# Fitting a nanobody to the helical face of an Hpt domain

A helical surface that mixes acids, bases and small polar groups with a few nonpolar side chains poses a chemical problem: a binder must replace the water it displaces without pressing like charges together. Here that surface belongs to an Hpt domain-containing protein from a Flavobacteriales bacterium.

Target sequence: MNTPSIDLSYLERLYKGDRARVHAWVNIYLEELPILLERMDTCIQQDDAAGLVQVLHDLRPQAHYLGAREMHDILERMGSEARSRGASACTSRALELRAVCQAVERSLRTSFRPA

Starting nanobody: QVQLVESGGGSVQAGGSLRLSCAASGYSLTILAAGWFRQAPGKEREGVAALNSSGTPKYYADSVKGRFTVSLDNAKNTVYLQMNSLKPEDTALYYCAALIRQRDPSGTTYRYVYWGQGTQVTVSA

In silico complex, binder last:
Amino acid sequence: MNTPSIDLSYLERLYKGDRARVHAWVNIYLEELPILLERMDTCIQQDDAAGLVQVLHDLRPQAHYLGAREMHDILERMGSEARSRGASACTSRALELRAVCQAVERSLRTSFRPA
Amino acid sequence: QVQLVESGGGSVQAGGSLRLSCAASGYSLTILAAGWFRQAPGKEREGVAALNSSGTPKYYADSVKGRFTVSLDNAKNTVYLQMNSLKPEDTALYYCAALIRQRDPSGTTYRYVYWGQGTQVTVSA
Repeated sequence: MNTPSIDLSYLERLYKGDRARVHAWVNIYLEELPILLERMDTCIQQDDAAGLVQVLHDLRPQAHYLGAREMHDILERMGSEARSRGASACTSRALELRAVCQAVERSLRTSFRPA
Repeated sequence: QVQLVESGGGSVQAGGSLRLSCAASGYSLTILAAGWFRQAPGKEREGVAALNSSGTPKYYADSVKGRFTVSLDNAKNTVYLQMNSLKPEDTALYYCAALIRQRDPSGTTYRYVYWGQGTQVTVSA
């Protein structure tokens, strides 16, 4: 299984190829992600399915903008599991989501590494 | 650098038992959550069992409930999976994953998920 891929073409079209603006968006994403993941952990620990579903909905547009297919797929599965089985049942899937977000972060940092 | 090392895999006849271990090593680490995953040939990876930092089990796959037990020894930074009443359909490569909090020498904390390399479990009829 390959490292999760990203596709920045959506953001590049949005900003008409202005890499500095794409990079600024990515930096905001990287700043916000830990906060959302901490909320996810809290919802899982408290078995708060509604709160967890809200965190997943907040993350979903980010997966779309980044073209992160594996991240999107995990978010969909985790949302279904939260609604049908409760938030605490998502502990295993949350480990997978964090791992995919880490791989996405590595890919993003490589894309903006100085030459 | 954090390393997760699995051990305890092997071959066993149906009805048998195995105990998998996943030892975490690294500077000033705390396990915040951990889990076991498995992947059989031609199948997607699935979560098997998971627990939080207190060692409380939070998840078991339906196919393993009542047969498998996940546990944590914080003193040894080791996560275990006790597998009883094994069936041929439990045959898979088993991986551990853990959310690790570390504090570097400068005092900065960070959280990162690490995976082990996997250990094979084979259950013959």

All structures and outcomes here are computed predictions, not experimental measurements. Numbering runs sequentially along each chain, without an antibody scheme, and residues are the binder's unless marked as the target's. Each trial alters the working design, the best so far, and is compared with it.

## The CDR3 loop

Trial 1. Where does L99N+T108R+Y112E land relative to the working design?

Result: On par in the prediction, so the starting design stays. L99 rests against target R98, whereas N99 only grazes target D41, L95 and R98. E112 trades tyrosine's packing on target Q102 and hydrogen bond to target R106 for a salt bridge with that arginine. Position 108 has no steady partner either way. Gains and losses may cancel.

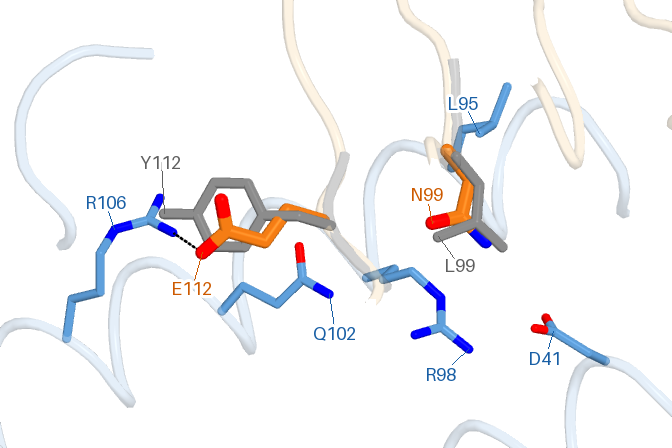
L99N+Y112E is shown with old side chains in gray, new ones in orange, and target D41, L95, R98, Q102 and R106 in blue. Dashes in these pictures mark polar contacts in a single prediction; only those that persist from model to model count as bonds in the text.

Trial 2. How does R111H affect the thermodynamic favourability of binding?

Result: It is predicted to go down. R111 forms a salt bridge with target E38, while the shorter, mostly neutral histidine only brushes target Q102. Giving up a polar interaction without a replacement is the likely cost.

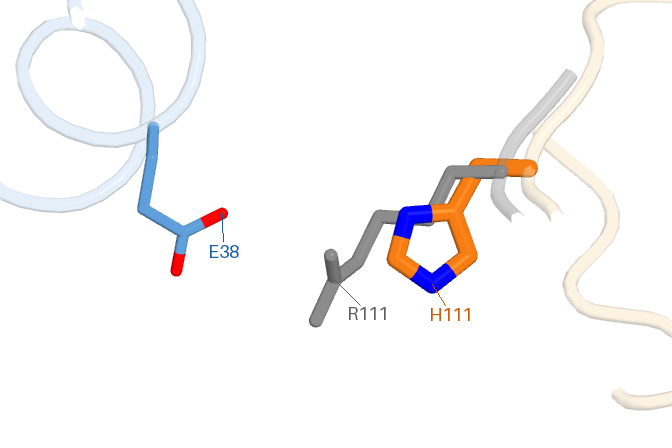
R111H is shown with target E38.

## The CDR2 loop

Trial 3. Does P57S weaken or strengthen binding to the target?

Result: It strengthens predicted binding and is carried forward. Proline has no steady target contact, but serine hydrogen-bonds to the backbone of target I44 and packs against target S88. Serine can donate hydrogen bonds where proline cannot, which plausibly outweighs the loss of K58's contact with target T91.

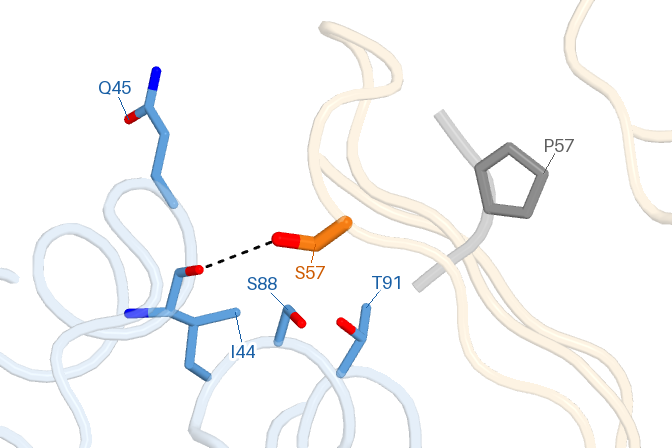
P57S is shown with target I44, Q45, S88 and T91, the old binder laid onto the new pose.

## CDR3 and the target helices

Trial 4. Where does L99Q+R111Q+Y112E land relative to the working design?

Result: Above it in the prediction, and all three changes are kept. Q99 retains leucine's packing on target R98 and adds a hydrogen bond to target D41. R111, which by now pairs with target D41 but sits near the like charge of target R98, gives way to a glutamine that hydrogen-bonds to target E38 and R98. Position 112 touches target Q102 before and after. Neutral amides may suit this patch of mixed charge, though no single change can take the credit.

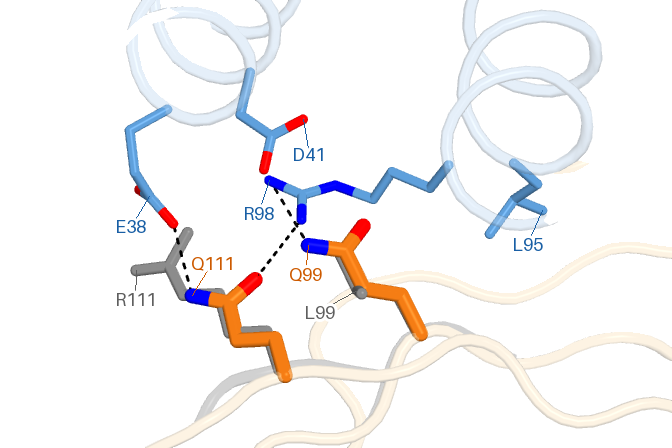
L99Q+R111Q is shown with target E38, D41, L95 and R98.

Trial 5. How does V113P affect the favourability of binding?

Result: It is predicted to fall sharply. V113 lies against target R98 and A99, and its backbone hydrogen-bonds to target Q102. The variant cannot be placed reliably on the target. Proline lacks a backbone NH and restricts the chain's shape, and either could disrupt this arrangement.

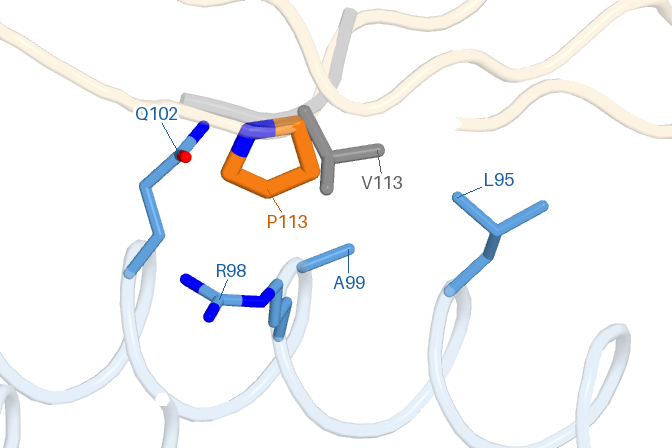
V113P is laid onto the earlier design's pose, with target L95, R98, A99 and Q102.

Trial 6. Does Q111E weaken or strengthen binding?

Result: It greatly weakens predicted binding. Glutamine's hydrogen bonds to target E38 and R98 vanish, and glutamate finds no lasting partner. S57 loses target I44 and S88, and Q99 its bond to target D41, although W115 gains contact with target E96. Repulsion from the nearby target acids may shift the whole binder.

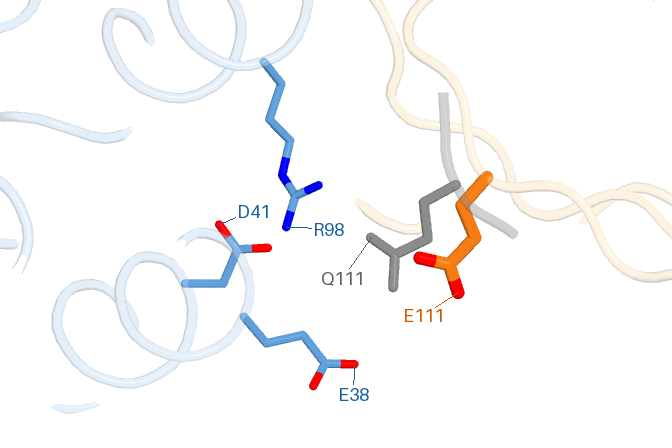
Q111E is shown with target E38, D41 and R98.

Trial 7. Where does Y59I+Q111Y+V113E land relative to the working design?

Result: Far below it, with no dependable predicted pose. The changes replace Y59, which rests on target A89 and S92, along with the hydrogen-bonding Q111 and the valine against target R98 and A99. Their separate effects cannot be told apart.

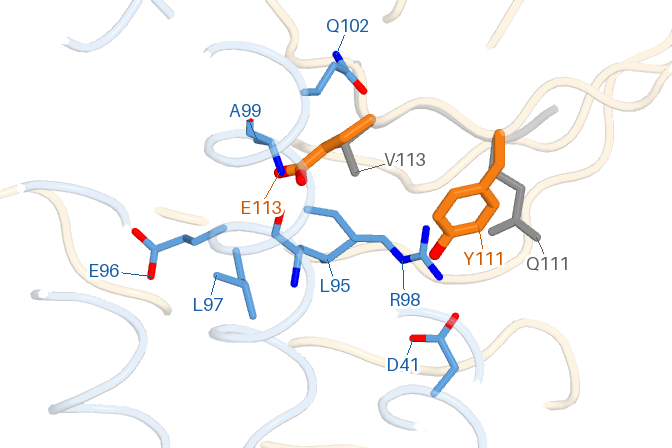
Q111Y+V113E is laid onto the earlier design's pose, with target residues including D41, R98, A99 and Q102.

## CDR1 and its neighbours

Trial 8. How does A33M affect the favourability of binding?

Result: It drops steeply in the prediction. Alanine just reaches target L95, while methionine packs against target T91 and L95, but Q99 loses its hydrogen bond to target D41. The added bulk may gain contact at the expense of a neighbour's fit.

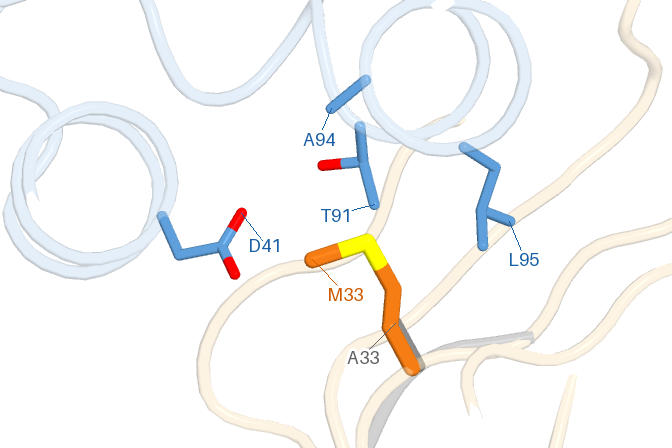
A33M is shown with target D41, T91, A94 and L95.

Trial 9. Does A33Y+Q99W+E112Y weaken or strengthen binding?

Result: It is predicted to weaken binding greatly. Y33 reaches target D41 and T91, W99 stays on target R98 without glutamine's bond to target D41, and position 112 still touches target Q102. S57 loses both its contacts, and Q111 its bond to target E38. Together, the aromatic rings may crowd out polar interactions.

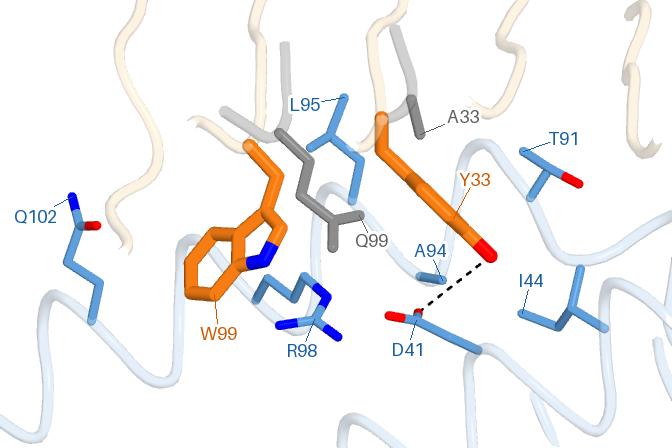
A33Y+Q99W is shown with target residues including D41, T91, L95 and R98.

## CDR2 and CDR3 across the site

Trial 10. Where does S57D land relative to the working design?

Result: Far below it in the prediction. Aspartate keeps neither serine's bond to the backbone of target I44 nor its packing on target S88. A carboxylate cannot donate a hydrogen bond as a hydroxyl does, which may explain the loss.

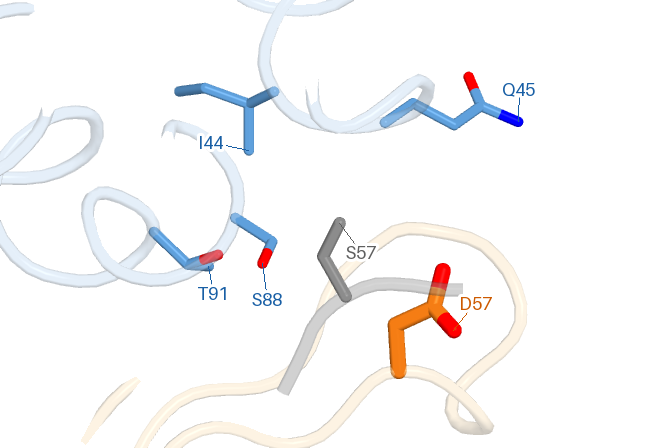
S57D is shown with target I44, Q45, S88 and T91.

Trial 11. How does A50D+Y59Q+E112L affect the favourability of binding?

Result: It is computed to fall a long way, and the pose is uncertain. Beforehand, A50 sits against target T91 and S92, Y59 against target A89 and S92, and E112 against target Q102. Burying a charge at position 50 could be costly, but that change is never tested alone.

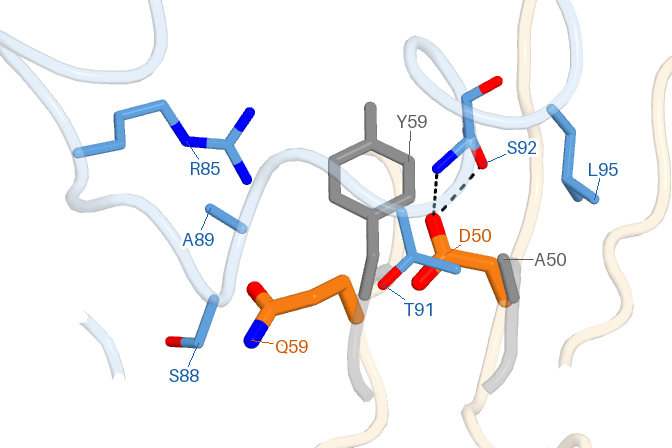
A50D+Y59Q is shown with target R85, S88, A89, T91, S92 and L95.

Trial 12. Does L51N+E112W+V113W weaken or strengthen binding?

Result: It severely weakens modelled binding. In the working design, L51 skims target T91, while E112 and V113 together cover target R98, A99 and Q102. Adjacent tryptophans may be too large here, but no trustworthy pose emerges to confirm that.

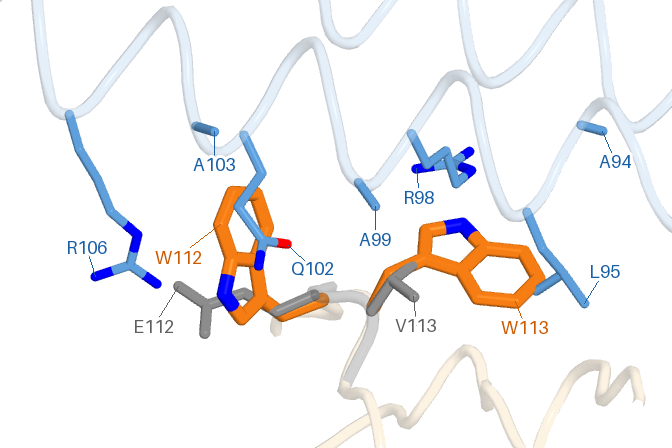
E112W+V113W is laid onto the earlier design's pose, with target residues including R98, A99, Q102 and R106.

Trial 13. Where does Q99W land relative to the working design?

Result: Below it in the prediction. Tryptophan preserves the packing on target R98 but drops the hydrogen bond to target D41. Q111 also loses target E38, and S57 loses target I44 and S88, suggesting that the large ring disturbs the fit beyond its own loop.

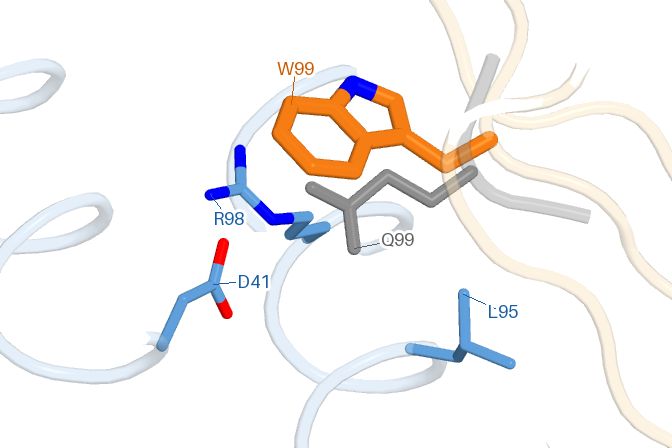
Q99W is shown with target D41, L95 and R98.

## The CDR1 and CDR2 surface

Trial 14. How does A33Y+S57L+Y59T affect the favourability of binding?

Result: It is predicted to go down sharply. Y33 hydrogen-bonds to target D41 and lies against target D41, T91, A94 and L95, while Q99 gains a bond to target R98. However, L57 keeps only target S88, T59 keeps only target A89, D62 loses its salt bridge with target R85, and Q111 its bond to target E38. The new contacts apparently fail to repay these scattered losses.

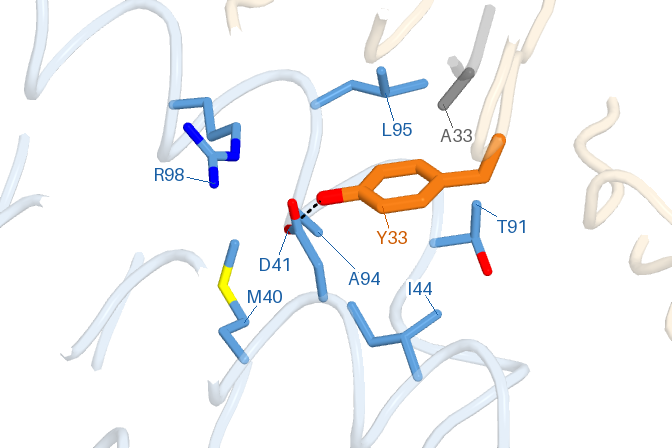
A33Y is shown with target residues including D41, T91, A94 and L95.

Trial 15. Does A33G weaken or strengthen binding?

Result: It greatly weakens computed binding. Glycine, like alanine, scarcely meets target L95, yet S57 loses target I44 and S88, and Q99 its bond to target D41. The local contact does not explain this. With methionine also faring poorly, alanine may support the binder's shape without crowding it.

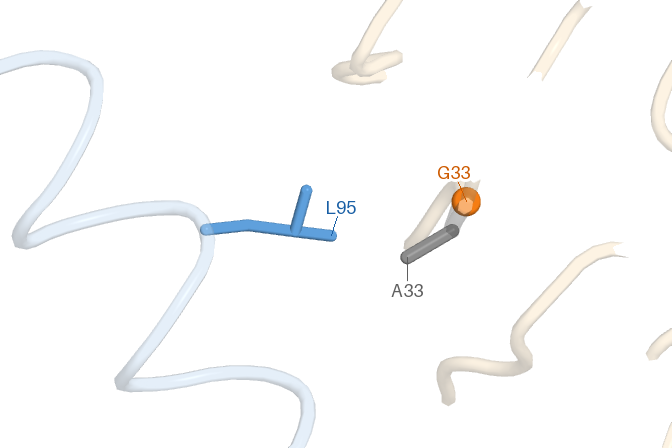
A33G is shown with target L95.

Trial 16. Where does N52S land relative to the working design?

Result: It is predicted to land below. Asparagine lightly touches target Q45 and T91, whereas the shorter serine holds no steady contact, and S57 comes away from target S88. N52 may help position its loop.

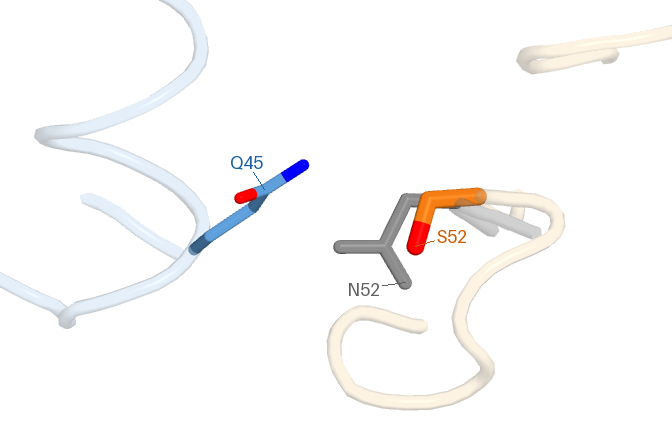
N52S is shown with target Q45.

Trial 17. How does Y59D affect the favourability of binding?

Result: It goes up in the prediction, and the change is kept. Tyrosine simply rests on target A89 and S92. Aspartate still touches target A89 and hydrogen-bonds to the backbone of target T91 and S92 and to that serine's side chain. A target helix begins here, and the free NH groups at a helix start probably suit a carboxylate. Nearby, T56 gains contact with target Q45, and S57 exchanges its bond to target I44 for bonds to target T91 and the backbone of target S88.

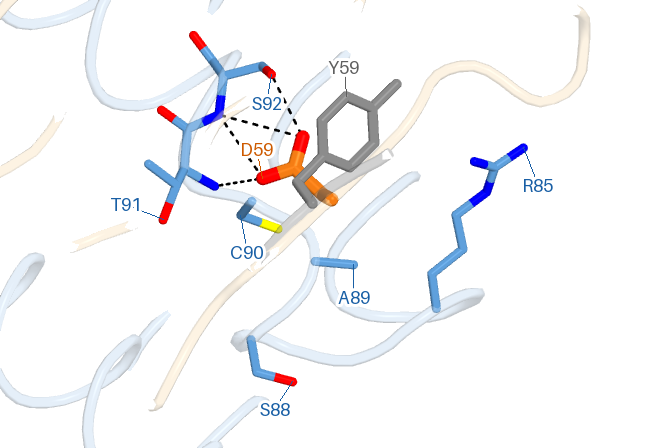
Y59D is shown with target R85, S88, A89, C90, T91 and S92.

## The whole interface

The best design carries P57S+Y59D+L99Q+R111Q+Y112E. It ranks far above the start, with a confidently predicted interface.

Final sequence: QVQLVESGGGSVQAGGSLRLSCAASGYSLTILAAGWFRQAPGKEREGVAALNSSGTSKDYADSVKGRFTVSLDNAKNTVYLQMNSLKPEDTALYYCAAQIRQRDPSGTTYQEVYWGQGTQVTVSA

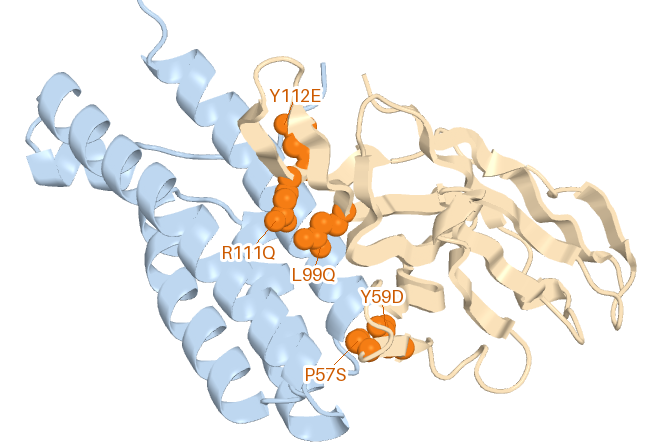
The final complex is shown with the target in pale blue, the binder in pale orange, and side chains that differ from the start as orange spheres.

In CDR2, the predictions favour short polar side chains that reach the target's backbone: serine at 57 beside target S88, and aspartate at 59 beside target T91 and S92. Placement matters, since aspartate at 57 fares far worse. They also favour keeping N52.

In CDR3, they favour glutamine at 99 between target D41 and R98, and valine at 113 with its backbone bond to target Q102. Glutamine is preferred to glutamate at 111, although its hydrogen bonds are not among the final model's steady contacts. The separate value of E112 is unresolved.

The framework, never varied, completes the modelled interface. F37 covers target S92, L95 and E96, W115 meets target A99, and E44, R45 and D62 form salt bridges with target R77, E96 and R85, respectively.

The predictions disfavour methionine or glycine in place of A33, tryptophan at 99, an acid at 111 and proline at 113. Overall, they favour compact, well-placed hydrogen-bonding groups over bulk that adds contact in one place while breaking it in another.